User: The target is a DUF982 domain-containing protein from the Rhizobium/Agrobacterium group.

Target sequence: MLLFNQPIFLDRGRYVQEIATLEDALDFLEEWPENKRDLAYETVASACLKAYAGVFPQDAAEAAFRKFARRNGILTSGDLLPLLSRRTHGHNVGGR

Starting nanobody, numbered sequentially along the chain: EVQLVESGGGLVQAGGSLRLSCVASGITISNLLMAWYRQPPGNERDWVATIWGSDTTYADSVKGRFTVSRDNAKNTLYLQMNSLEPEDTATYYCWDVKYDIWGQGTLVTVSS

Predicted structure:
Amino acid sequence: MLLFNQPIFLDRGRYVQEIATLEDALDFLEEWPENKRDLAYETVASACLKAYAGVFPQDAAEAAFRKFARRNGILTSGDLLPLLSRRTHGHNVGGR
Amino acid sequence: EVQLVESGGGLVQAGGSLRLSCVASGITISNLLMAWYRQPPGNERDWVATIWGSDTTYADSVKGRFTVSRDNAKNTLYLQMNSLEPEDTATYYCWDVKYDIWGQGTLVTVSS
């Protein structure tokens, strides 16, 4: 198990997918649509495969995967759950 | 023929700066994920920095002191090294993920 330093969270529309390991990243990449496998996809897939093989740093592969997710508009925060308790409890009662 | 050639190494005093260059031929590096590695004397090769597009990643030991960059017109990768320490003494190599090609290395010696 090759754990990422920080889990990467992907917005899948109806749910948030956690990518916590290189294996998770490789599994996700295997499911990526064939008609969207451009140079960026090839780069991140190579980086993750080489990191899994021990010939590229895992931290750098993690960063490459995060960039891939960001460029494709699916990168999200693990804190995106509705956190009504994180709203200001200074309550704008009777106001704004 | 595909080659990566490092240069810019030398002897520098602690606290000094150097800029390393890696000139690529036979490949265009503008869209490649490229990296710098270093091998201290008698030790294994360690990762230093990675660049892909405008995104960069650094080993903790060099973060804030080293900057990786690329000049696409010159097909050249750079490593700007500031606030050098004796522990930065190593042979520095550039590498690309797609073709898995290494340069021959350039020696950096930081004296106290």

Expert: All the structures and binding effects I describe come from computational prediction, not from laboratory measurement.

User: The binder's Val97, in CDR3, rests against the target's Ser46, Ala47 and Lys50. What does V97Y do?

Expert: Computed binding goes down sharply against the starting design, which remains the reference. The mutant has no reliable placement on the target. Valine lies close to a helix, where a tyrosine ring probably lacks room.

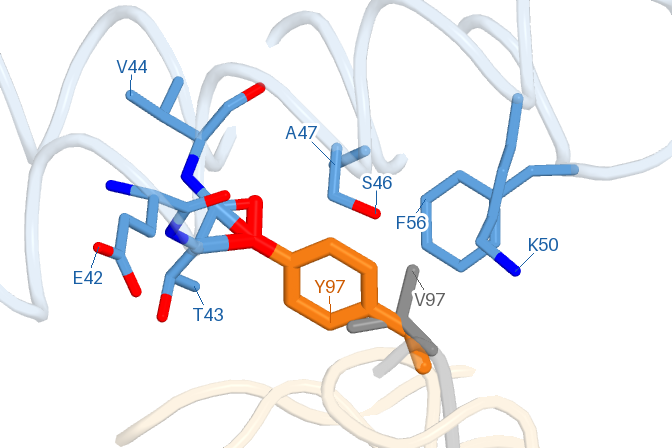
V97Y, with the old side chain gray, the new one orange, and target residues including Ser46, Ala47 and Lys50 blue. Dashes in these pictures mark polar contacts in a single prediction; the text follows the consensus of the predictions, so the two can differ.

User: Trp95 in the same loop touches the target's Lys50 and Phe56. How does W95Y fare?

Expert: Computed binding is about the same, so the reference stays. Tyr95 keeps the contact with Phe56 but loses Lys50, suggesting that a smaller aromatic ring is adequate here.

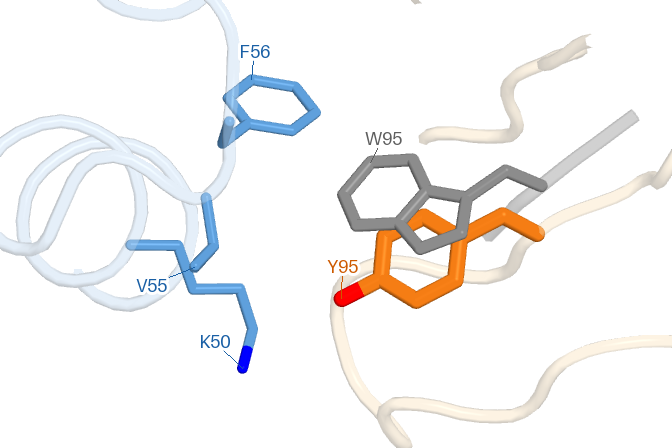
W95Y beside the target's Lys50, Val55 and Phe56.

User: What about D55H? The binder's Asp55, in CDR2, lies against the target's Lys67 and forms a salt bridge with it.

Expert: The substitution is computed to be strongly unfavorable, and the mutant's position on the target is uncertain. Histidine lacks the negative charge that pairs with lysine, which likely explains the loss.

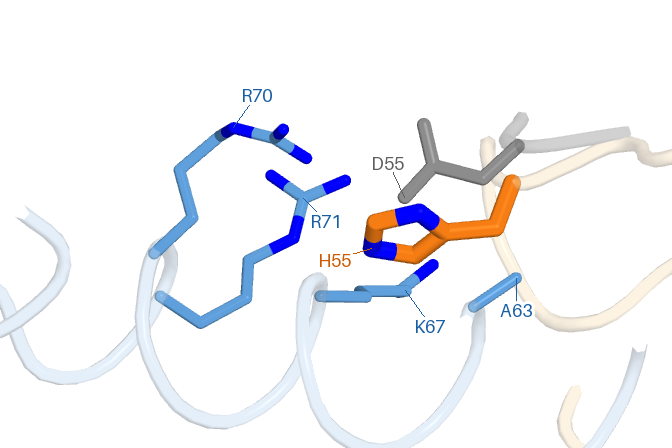
D55H laid onto the reference's pose, near the target's Lys67, Arg70 and Arg71.

User: Consider S30R/W52Y. The binder's Ser30, in CDR1, has no stable contact, while Trp52 in CDR2 covers the target's Ala40, Thr43, Ala64 and Lys67.

Expert: The pair is computed to be roughly neutral and is not kept. Arg30 finds no regular partner, and Tyr52 retains all those contacts except Ala40. A tyrosine ring seems able to do much of the tryptophan's work.

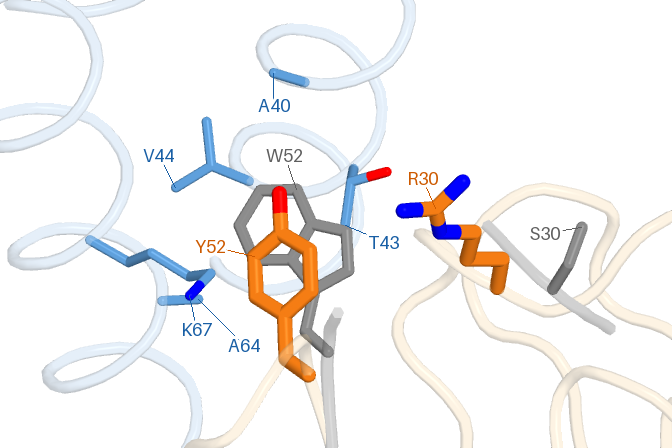
S30R/W52Y, with the target's Ala40, Thr43, Ala64 and Lys67.

User: How about W52R/D55Y? The binder's Trp52 lies across the target's Ala40, Thr43, Ala64 and Lys67, and its Asp55 forms the salt bridge with that lysine.

Expert: Computed binding goes down a long way, and the prediction gives no trustworthy arrangement of the complex. Losing both the aromatic packing and the salt bridge is a plausible cause, and Arg52 may also repel the target's Lys67. This mutant does not show how much each substitution contributes.

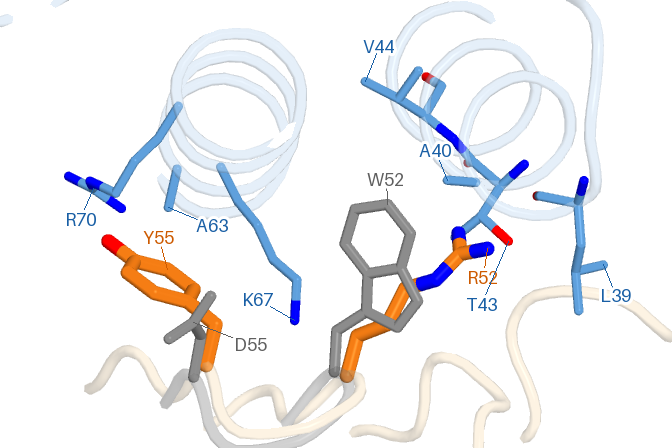
W52R/D55Y laid onto the reference's pose, near the target's Ala40, Thr43, Lys67 and Arg70.

User: Neither Thr28 nor Leu32 in CDR1 consistently touches the target. What happens with T28N/L32N?

Expert: Computed binding holds level, and the reference is unchanged. Neither asparagine engages the target, which may be why the pair is tolerated. The binder's Val97 loses its contact with the target's Ala47 at no apparent cost.

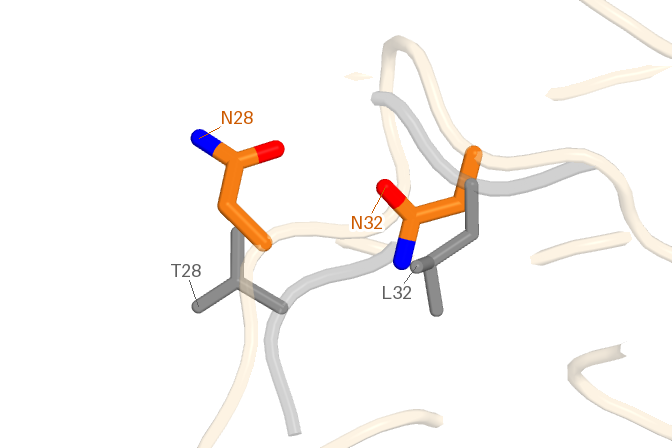
T28N/L32N on the binder, with no target residue near enough to draw.

User: Back at the binder's Trp95, against the target's Lys50 and Phe56, what does W95F give?

Expert: There is no real change in computed binding, so tryptophan stays. Phe95 keeps Lys50 and gives up Phe56, the reverse of tyrosine. Any of these three aromatic residues appears to serve.

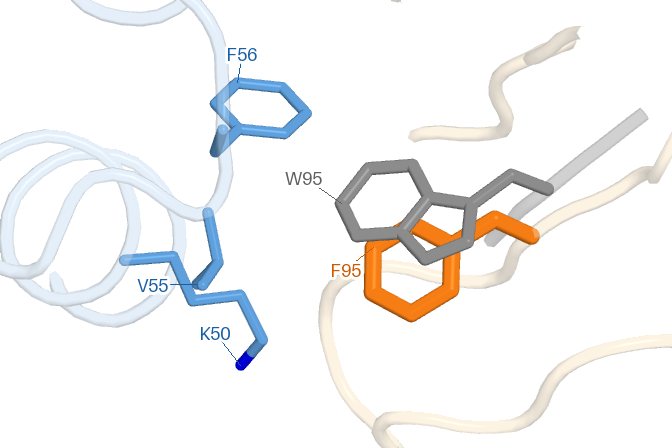
W95F beside the target's Lys50, Val55 and Phe56.

User: And T57I/V97G? Thr57 in CDR2 only grazes the target's Ala63, while the binder's Val97 meets the target's Ser46, Ala47 and Lys50.

Expert: Computed binding goes down steeply, with no dependable model of the complex. Glycine removes valine's packing surface and may loosen the loop, although Ile57 could share the blame.

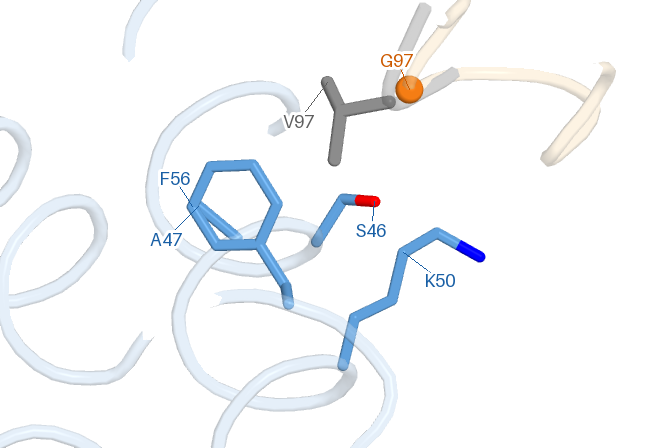
V97G, with the target's Ser46, Ala47, Lys50 and Phe56.

User: Asp100 in CDR3 makes only marginal contact with the target's Lys50. How does D100L compare?

Expert: It is computed to be highly unfavorable, and no clear binding arrangement emerges. So faint a contact does not explain the loss. Aspartate might attract the lysine from a distance or help shape CDR3.

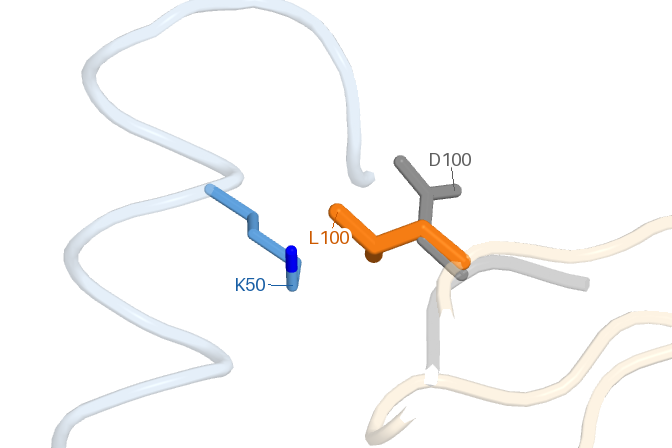
D100L laid onto the reference's pose, beside the target's Lys50.

User: Lys98, also in CDR3, has no lasting contact with the target. What does K98L do?

Expert: Computed binding goes up greatly, and this mutant becomes the reference. Leu98 rests against the target's Glu42, while the binder's Val97 gains a backbone hydrogen bond to the target's Lys50 and loses contact with Ala47. Leucine probably suits the nonpolar stretch of the glutamate side chain and helps the loop settle against the helix.

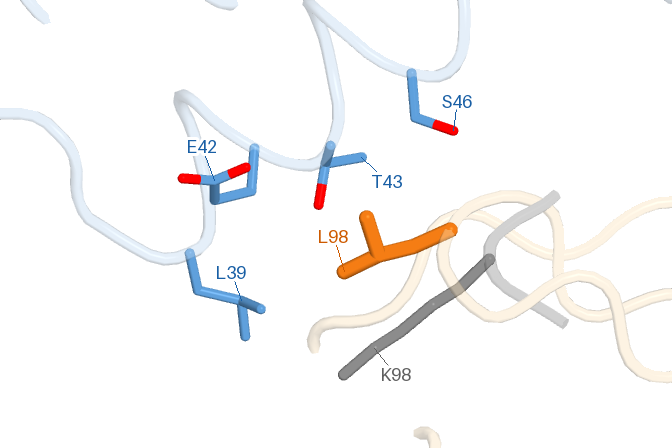
K98L, with the target's Leu39, Glu42, Thr43 and Ser46.

User: The binder's Val97 now has that hydrogen bond and touches the target's Phe56, and Asn31 in CDR1 brushes the target's Leu39. What about N31W/V97E?

Expert: Computed binding goes down heavily, and the mutant cannot be placed with confidence. A charged glutamate may fit poorly in valine's snug site, but its effect cannot be separated from that of the bulky Trp31.

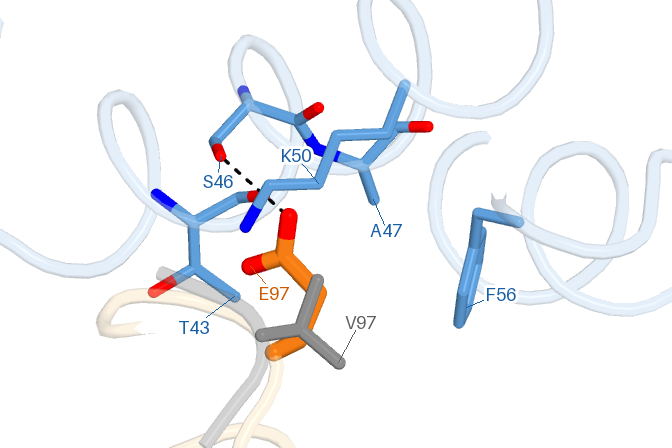
V97E, with the target's Thr43, Ser46, Ala47, Lys50 and Phe56.

User: How does S30K/G53E fare? The binder's Ser30 still lacks a steady partner, and Gly53 in CDR2 only just reaches the target's Lys67.

Expert: The pair is computed to be favorable, and both substitutions join K98L in the reference. Glu53 forms salt bridges with the target's Lys67 and Arg71, whereas Lys30 makes no stable contact. Charge pairing is the likely benefit, though this mutant alone cannot assign the credit.

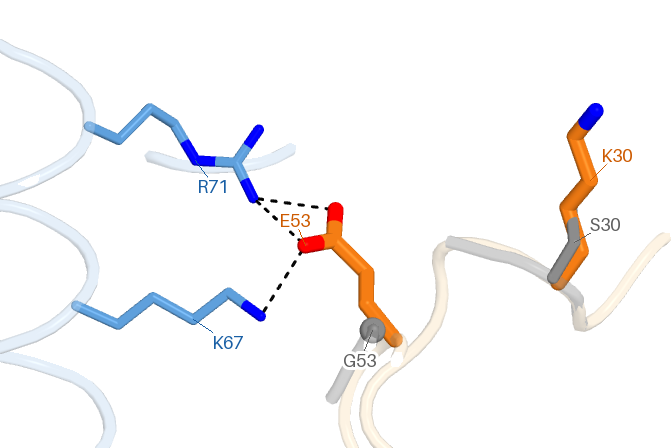
S30K/G53E, with the target's Lys67 and Arg71.

User: Leu33 in CDR1 sits against the target's Thr43 and Phe56. What is the effect of L33F?

Expert: Computed binding goes down. Phe33 keeps both contacts and adds the target's Ala47, Ala60 and Ala64. The binder's Thr50, Trp52 and Thr57 also gain contacts, but its Leu32, Trp52 and Asp55 lose their packing against the target's Leu39, Ala40 and Lys67, respectively. The larger ring may disturb its neighbors, so touching more of the target need not mean a better fit.

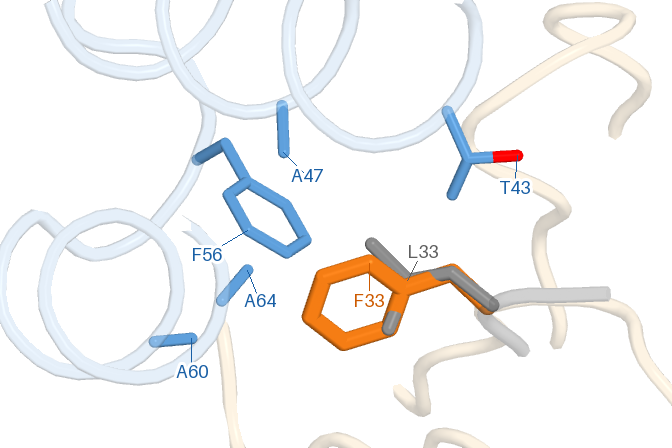
L33F among the target's Thr43, Ala47, Phe56, Ala60 and Ala64.

User: The binder's Glu53 pairs with the target's Lys67 and Arg71. What happens on reverting it with E53G?

Expert: The reversion is computed to be unfavorable, so Glu53 stays. Both salt bridges vanish, although the binder's Trp95 gains contact with the target's Phe56. Because Lys30 remains in the binder, this isolates a contribution from the glutamate, presumably through its charge.

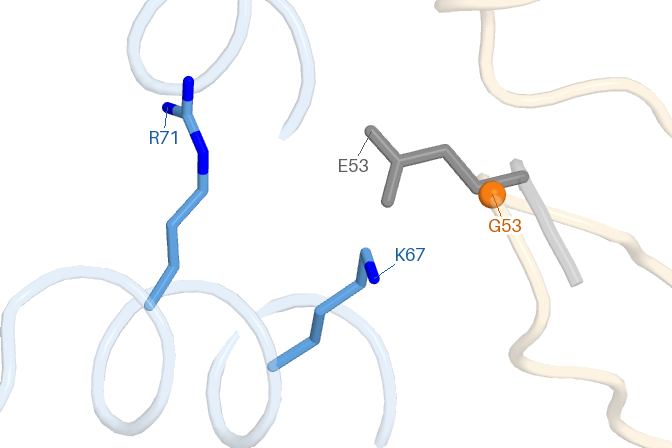
E53G beside the target's Lys67 and Arg71.

User: What does L33H do where the binder's Leu33 meets the target's Thr43 and Phe56?

Expert: Computed binding goes down by a wide margin. His33 touches the same residues, and the binder even gains interactions elsewhere, including a backbone hydrogen bond from Val97 to the target's Ser46. The contacts leave the drop unexplained. Burying a polar ring may be costly, and both substitutions here suggest that leucine's shape fits better than a ring.

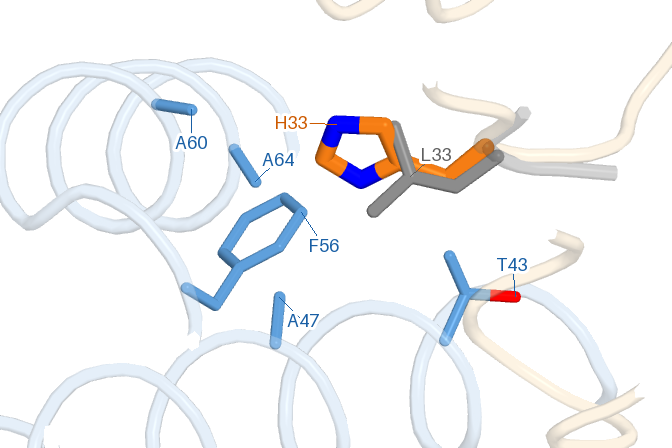
L33H among the target's Thr43, Ala47, Phe56, Ala60 and Ala64.

User: Thr50 in CDR2 touches the target's Phe56. How about T50P?

Expert: Computed binding goes up, making this the new reference. Pro50 keeps Phe56 and adds the target's Pro57 and Ala60, while the binder's Trp52 reaches the target's Val44. Proline's compact, nonpolar ring plausibly matches this hydrophobic patch and may also steady the backbone.

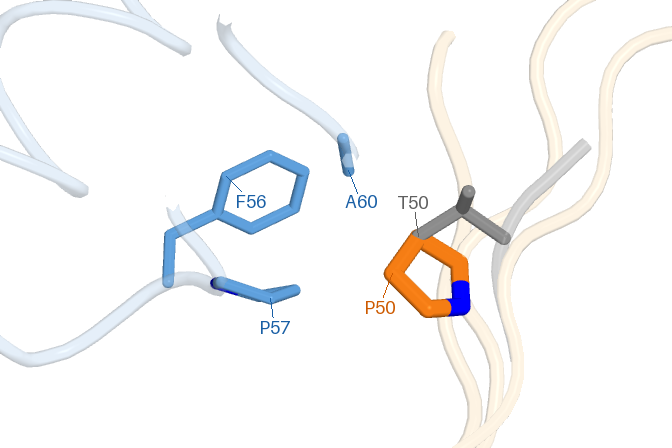
T50P, with the target's Phe56, Pro57 and Ala60.

User: Take E53D/V97A. The binder's Glu53 bridges to the target's Lys67 and Arg71. Its Val97 contacts the target's Phe56 and Lys50, with a backbone hydrogen bond to the latter.

Expert: Together they are computed to be very unfavorable. Asp53 pairs only with Lys67, and Ala97 trades valine's contacts for a backbone hydrogen bond to the target's Ser46. The binder shifts: its framework Tyr37 and Trp47 gain packing on the target's Val55, while its Trp52 and Leu98 lose contacts. Both new side chains may be too short, but their separate effects are unknown.

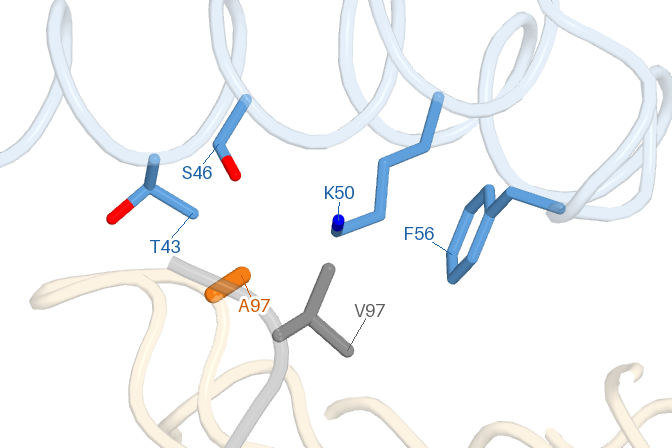
V97A, with the target's Thr43, Ser46, Lys50 and Phe56.

User: The binder's Thr57 now rests on the target's Ala60. What does T57K give?

Expert: Computed binding goes down sharply. Lys57 touches Ala60 and also the target's Asp59, without forming a salt bridge. The contacts offer no clear cause, though a long, charged side chain may be hard to accommodate here.

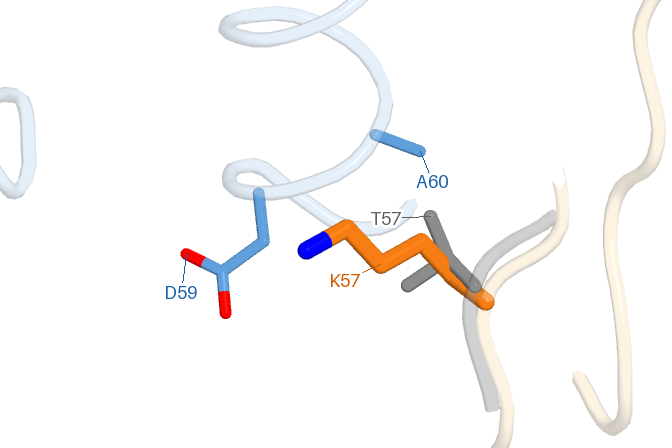
T57K beside the target's Asp59 and Ala60.

User: What about W52D/L98A? The binder's Trp52 spans the target's Ala40, Thr43, Val44, Ala64 and Lys67, and its Leu98 touches the target's Glu42.

Expert: This mutant is computed to be strongly unfavorable. Asp52 forms a salt bridge with Lys67, but the tryptophan's packing disappears, and Ala98 meets the target's Leu39 and Thr43 instead of Glu42. Despite some new contacts elsewhere, the binder also loses the Asp55 salt bridge and Val97's hold on the target's Lys50. Removing two large hydrophobic side chains probably undermines the interface, with neither substitution singled out.

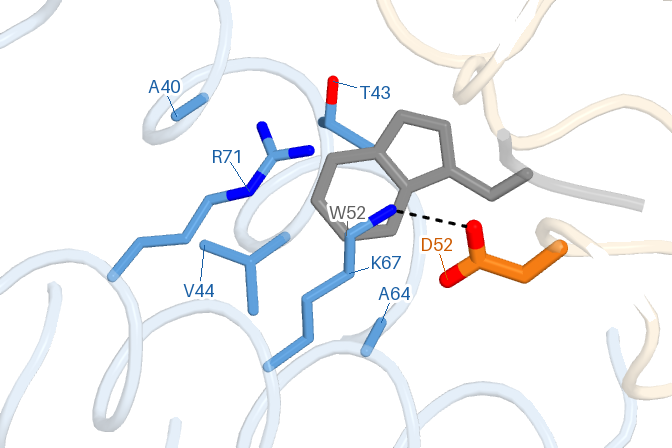
W52D, with the target's Ala40, Thr43, Val44, Ala64, Lys67 and Arg71.

User: Which design is best overall?

Expert: It is the one carrying S30K/T50P/G53E/K98L. Its computed binding is far above that of the starting design, and its interface is predicted with confidence.

Final sequence: EVQLVESGGGLVQAGGSLRLSCVASGITIKNLLMAWYRQPPGNERDWVAPIWESDTTYADSVKGRFTVSRDNAKNTLYLQMNSLEPEDTATYYCWDVLYDIWGQGTLVTVSS

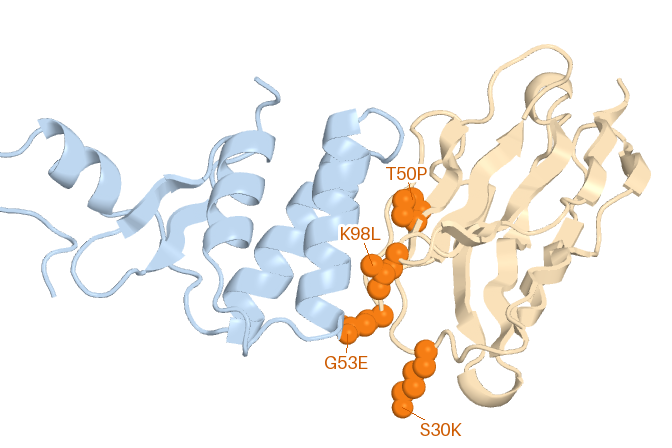
The final complex, with the target pale blue, the binder pale orange and the S30K/T50P/G53E/K98L side chains as orange spheres.

User: What does this target want from a binder?

Expert: The predictions favor closely fitted hydrophobic side chains, with acidic ones facing the target's Lys67 and Arg71. The binder's Glu53 pairs with both of these and its Asp55 with Lys67, and replacing either with the uncharged residues tried lowers computed binding.

For packing, they favor the binder's Leu33 against the target's Thr43 and Phe56, and its Pro50 against the target's Phe56, Pro57 and Ala60. An aromatic residue at binder position 52 covers the helical surface around the target's Thr43 and Ala64. In CDR3, they favor compact Val97 at the target's Lys50 and Phe56, and Leu98 along the target's Glu42. Binder position 95 accepts tryptophan, tyrosine or phenylalanine, and Lys30 has no demonstrated role. The framework's Tyr37 and Trp47 meet the target's Val55 and Pro57, but no mutant tests them.

The predictions argue against rings at binder position 33, tyrosine at 97, lysine at 57 and leucine in place of Asp100. Val97 is best left alone, since every mutant that changes it loses much computed binding, although only tyrosine is tried on its own.